Scientist: The target is a bacterial acylphosphatase: MAVKSYKAVIKGIVQGVNFRNFTKLEADRIGIKGYVRNTADGHVEAFLEGEEDLIREIVSIVHTGPLHSTVNEVKLYEQKNLSNFKDFKVIR

The starting binder is a nanobody: QLQLVESGGGLVQAGGSLRLSCTASGSTFAMGWFRQGPGKEREFVAVIIVDSGRTYYVDSVKGRFTISRDNAKNTLYLQMNSLKSEDTAVYYCAAVADFENGKRYWGKGTRVTVSS

The predicted pose of the binder on its target:
Amino acid sequence: MAVKSYKAVIKGIVQGVNFRNFTKLEADRIGIKGYVRNTADGHVEAFLEGEEDLIREIVSIVHTGPLHSTVNEVKLYEQKNLSNFKDFKVIR
Amino acid sequence: QLQLVESGGGLVQAGGSLRLSCTASGSTFAMGWFRQGPGKEREFVAVIIVDSGRTYYVDSVKGRFTISRDNAKNTLYLQMNSLKSEDTAVYYCAAVADFENGKRYWGKGTRVTVSS
């Protein structure tokens, strides 16, 4: 499968609910590279790089969210070029 | 706009079984079930990824609940076995129609009451 890179903008009750750590644990388990961070406007932003079927898997998991979260929307933006992330990090 | 219609809720004795259904008006990327018990916040129950068939469950229902889907009918099922009083809730079907523009849609819910 082709390696792809996506930016994900995750909206809802997603800050202050351990969302970033939840995402990192699942990304590491699945083998997705990138990062996740809180945005100033109250969303979570993730960069997801890996084989497309694995990205579809983590995106589906992100929609469920951790306990106490509510994910209303995950909008994806396919990136033209790979960033070649080496791991998956939480950025504060 | 994706529409979701649940059915199958009702009153059942503890230890019993129910099967919930949810029909979607269009194609979906993922479908799942959430529930809201009396005085509680809505919680995730189970999800199925339409293309892969992979499923995920909250720990409290593992081994008792089974999520499945009939692709030809756009219909999601939740088989609930060994029901407990704490499973009493309004069960909501939820779906994400599109991978890239992943807005979640909700059904109106179907009530499940488990009596002891």

Where do they meet, numbering each chain sequentially rather than by an antibody convention?

Colleague: Mainly along a target helix carrying R56 to T64 and a neighboring strand, where target N72, V74 and L76 form backbone hydrogen bonds with binder R104, G102 and E100, respectively. The structures, like every gain, loss or lack of change, are computed estimates rather than measurements.

Scientist: What does Y56F/R104Y do to the binder?

Colleague: The calculation strongly disfavors it. Binder Y56 hydrogen-bonds to target E57, and binder R104 to the backbone of target H63. Phenylalanine lacks the hydroxyl, and tyrosine lacks arginine's flexible, charged reach. Either loss could matter, but the variant has no reliable placement to inspect.

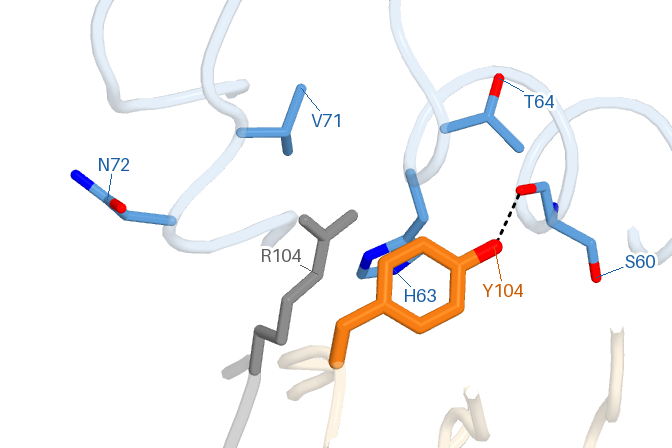
R104Y near target H63, V71 and N72, with the old side chain gray, the new one orange and target residues blue. These views use one predicted model apiece and draw its polar contacts as dashes; only those that persist from model to model count as bonds in the text.

Scientist: How about F29Y/G102Q?

Colleague: It is far less likely to bind, by the model, and its position is uncertain. Binder F29 lies against target R56, V59 and S60, where an added hydroxyl may be costly to bury. Glutamine also adds bulk where binder G102 pairs with target V74.

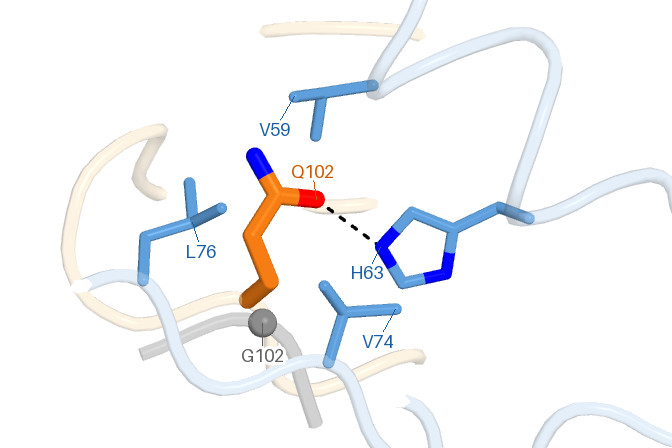
G102Q with target V59, H63, V74 and L76.

Scientist: And R54Y/G102W?

Colleague: That is heavily disfavored too, with no dependable structure of the complex. Tyrosine cannot reproduce binder R54's salt bridge to target E57, and tryptophan might crowd the backbone pairing with target V74. The two effects cannot be separated.

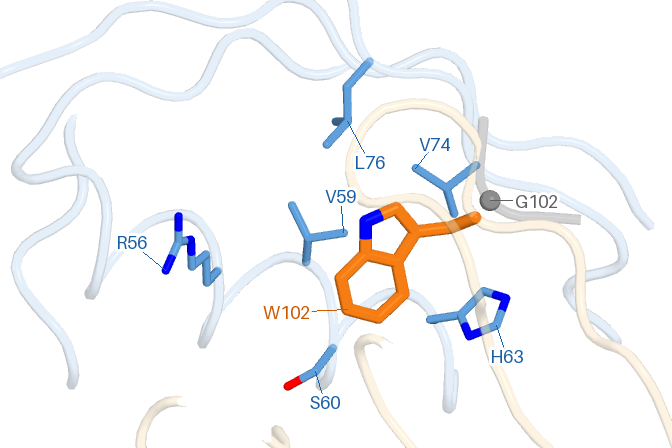
G102W amid target V59, H63, V74 and L76.

Scientist: What happens with F29K?

Colleague: Binding becomes much less likely, by the model, which cannot place the variant with confidence. The ring resting on target R56, V59 and S60 gives way to a positive charge, probably a poor neighbor for an arginine and a hydrophobic valine.

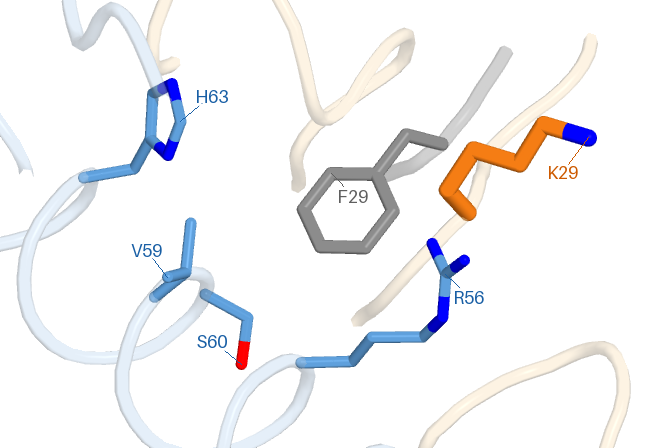
F29K beside target R56, V59 and S60.

Scientist: How does R54S/E100D fare?

Colleague: The calculation disfavors it. Short, neutral serine loses the salt bridge to target E57 and finds no lasting partner. Binder D100 keeps the backbone bond to target L76 but no longer packs against it. The close approach to negatively charged target E78 also disappears, apparently without enough benefit to compensate.

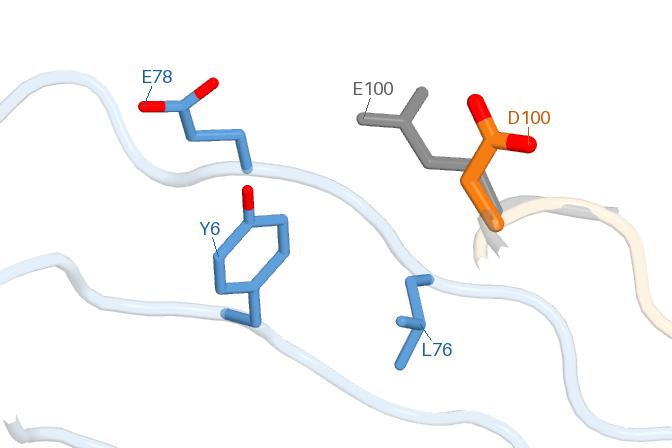
E100D with target Y6, L76 and E78.

Scientist: What about I49M?

Colleague: This replacement is favored, giving the best design so far. Isoleucine touches only target S60, whereas methionine also reaches target R56 and E57. Its longer, unbranched chain seems to follow the helix surface better.

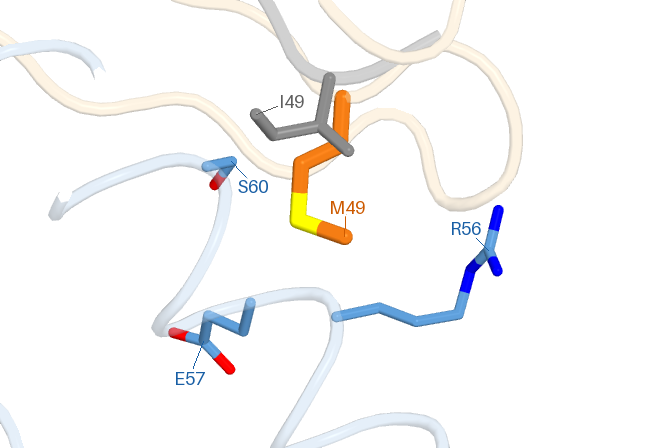
I49M beside target R56, E57 and S60.

Scientist: With M49 carried forward, what does D51E do?

Colleague: It makes binding less likely, by the model. Binder D51 forms a salt bridge with target R56, while glutamate makes no stable contact, and binder M49 loses touch with that arginine too. The charge is the same, so the extra length probably spoils the geometry.

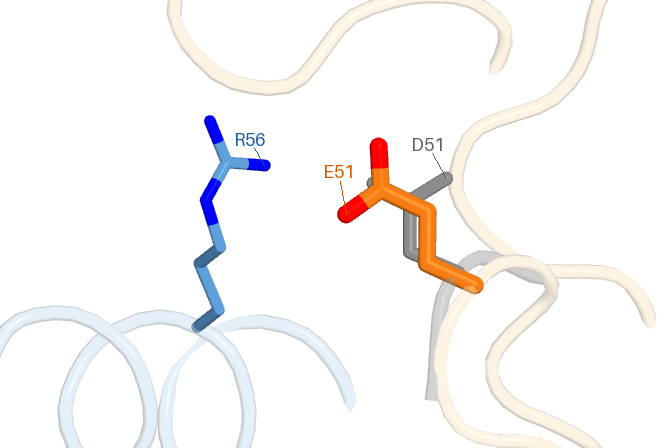
D51E with target R56.

Scientist: And V96H/K103N?

Colleague: The pair is strongly disfavored, and no trustworthy arrangement emerges. Binder V96 sits against target H63, and binder K103 against target E73. Histidine may be too bulky or polar for the first spot, while asparagine removes a positive charge beside an acidic residue.

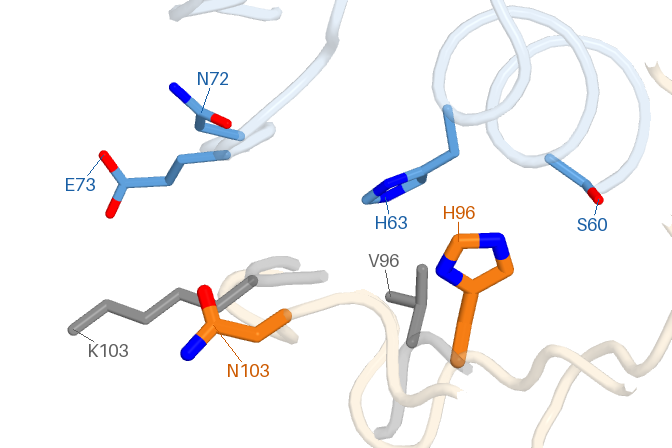
V96H/K103N near target H63, N72 and E73.

Scientist: What comes of M49I/R104L?

Colleague: By the model, it is less likely to bind. Isoleucine touches target E57 and S60 but misses target R56. Leucine preserves backbone pairing with target N72, yet loses arginine's packing on target H63 and N72 and its hydrogen bond to the H63 backbone. Binder G102 gains a backbone bond to target H63, seemingly too little in return.

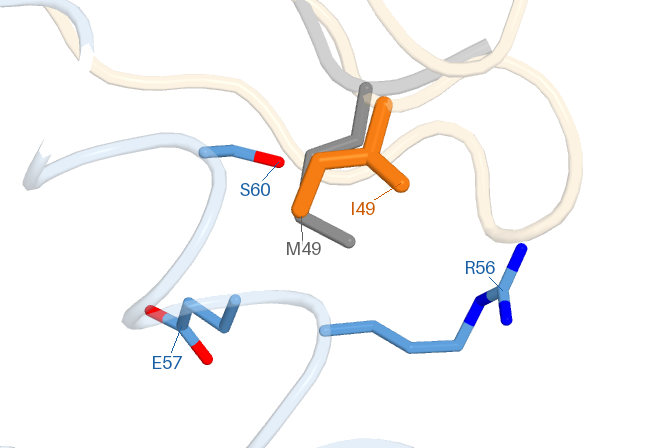
M49I beside target R56, E57 and S60.

Scientist: How about Y56W/R104K?

Colleague: The calculation favors it, so both replacements join M49 in the best design so far. Binder Y56 touches only target I61 in the preceding design, while the broader tryptophan covers target E57 too. Lysine gives up packing on target N72, keeps the bonds to the target H63 and N72 backbones, and adds one to that of target V71. Its ammonium group suits backbone carbonyls, though either replacement could supply the gain.

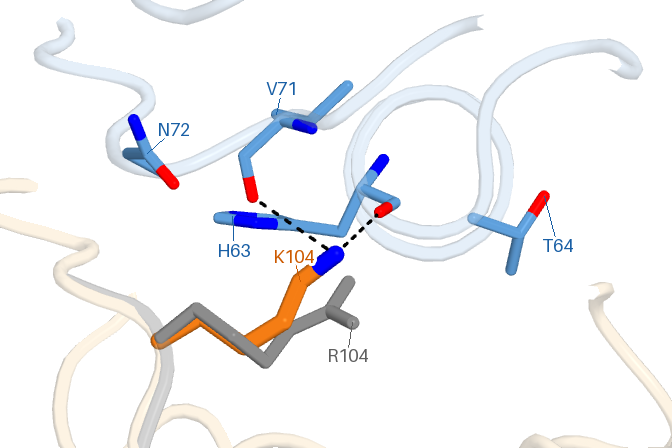
R104K with target H63, T64, V71 and N72.

Scientist: What does W56Y/G102Q do from there?

Colleague: It is far less likely to bind, by the model. Locally it looks attractive: tyrosine adds a hydrogen bond to target E57, and glutamine bonds to target H63 and rests on target V74, keeping the backbone pairing. But binder F29 loses target V59 and S60, and binder V47 loses target T64. The glutamine may wedge the surfaces apart.

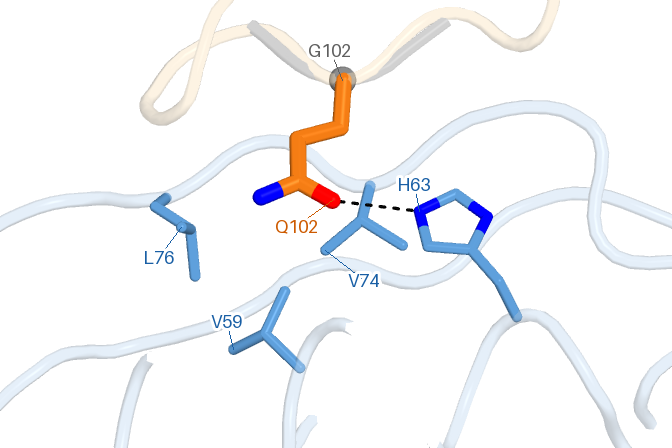
G102Q among target V59, H63, V74 and L76.

Scientist: And F99W/G102Y?

Colleague: That variant is sharply disfavored, with no clear binding orientation. Binder F99 nestles among target Y6, R56, V59 and L76, bridging helix and strands. Tryptophan could overfill that space, and tyrosine could obstruct the pairing with target V74.

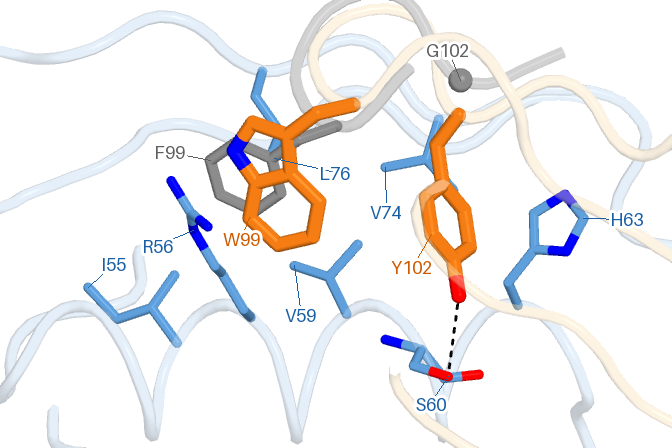
F99W/G102Y near target R56, V59, H63, V74 and L76.

Scientist: What about V47N/W56Y?

Colleague: It is more likely to bind, by the model, and becomes the best design so far. Asparagine lies against target T64, as valine does. The restored tyrosine keeps target I61 but trades target E57 for packing and a hydrogen bond with target E26. Asparagine might encourage that orientation, though its own contacts don't explain the gain.

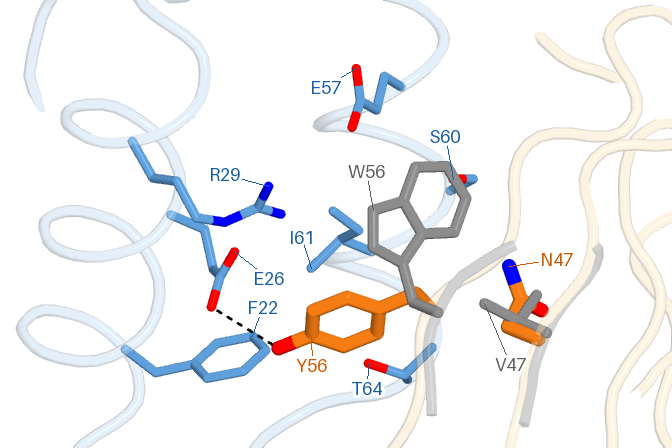
V47N/W56Y with target E26, E57, I61 and T64.

Scientist: Building on that, how does Y56V/V96N fare?

Colleague: The calculation strongly disfavors it and leaves the complex unresolved. Valine has neither the hydroxyl nor the reach that tyrosine brings to target E26 and I61, and asparagine puts a polar amide where binder V96 meets target H63. Either could be responsible.

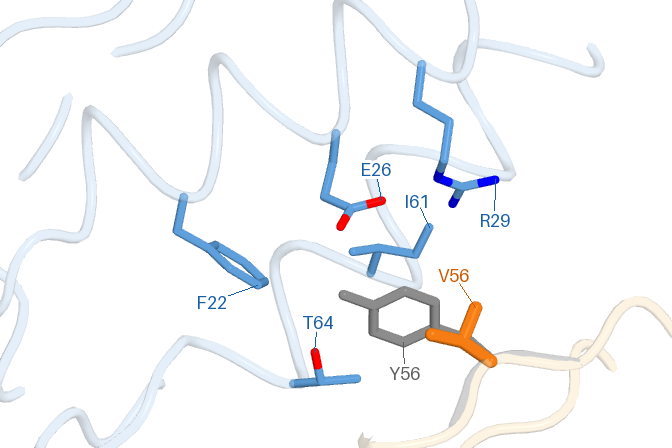
Y56V, overlaid on the earlier design's pose, near target E26, I61 and T64.

Scientist: And F29L/Y56W?

Colleague: Binding is much less likely, by the model, and the placement is unreliable. Leucine stays hydrophobic but lacks the flat ring that covers target R56, V59 and S60. Tryptophan removes the hydroxyl bonded to target E26. Its presence in an earlier favored variant casts some suspicion on leucine, although that variant lacks binder N47.

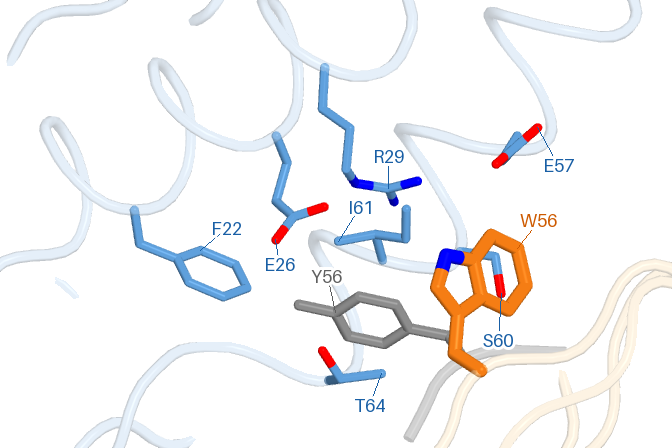
Y56W beside target E26, E57 and I61.

Scientist: What does G102Y do?

Colleague: It is heavily disfavored by the calculation, with no convincing fit to the target. Here the glycine replacement alone suffices. Having no side chain probably lets the binder's backbone approach target V74 without disturbing neighboring contacts, consistent with the glutamine and tryptophan variants.

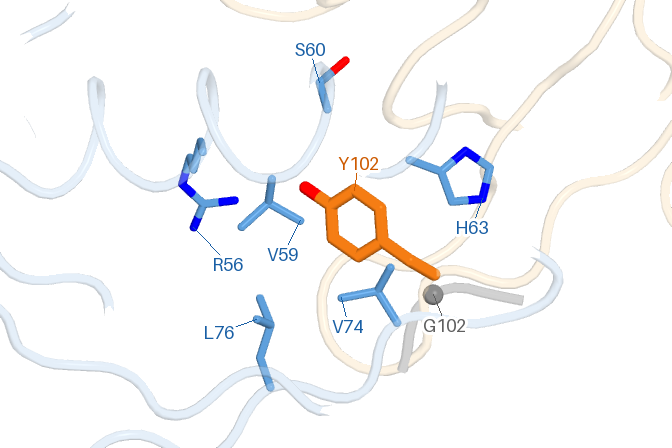
G102Y among target V59, H63, V74 and L76.

Scientist: Which design is best overall?

Colleague: The one carrying V47N/I49M/R104K, which is far more likely to bind than the start, by the model, and has a confidently predicted interface: QLQLVESGGGLVQAGGSLRLSCTASGSTFAMGWFRQGPGKEREFVANIMVDSGRTYYVDSVKGRFTISRDNAKNTLYLQMNSLKSEDTAVYYCAAVADFENGKKYWGKGTRVTVSS

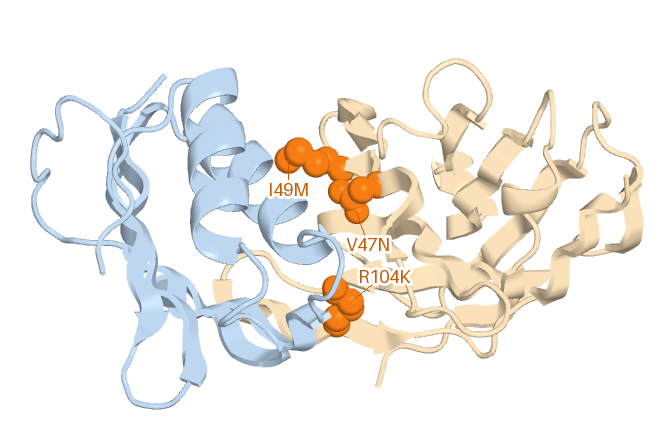
The final complex, with the target pale blue, the binder pale orange and V47N/I49M/R104K as orange spheres.

Scientist: So what does this target want from a binder?

Colleague: The predictions favor backbone pairing with its strand through binder E100, G102 and K104, with glycine at 102 and a flexible, positive hydrogen-bond donor at 104. Over the helix, they favor hydrophobic cover from binder F29, M49, V96 and F99, with binder F34, F44 and N47 around target T64. Binder D51 and R54 supply charges opposite to target R56 and E57, while binder Y56 and E41 hydrogen-bond to target E26 and H68.

Single replacements support methionine at binder position 49 and argue against lysine at 29, a longer acid at 51 and a bulky residue at 102. The other preferences rest on paired replacements or modelled contacts alone, so they are less certain. The predictions also discourage gaining local contacts at the cost of packing elsewhere along the helix.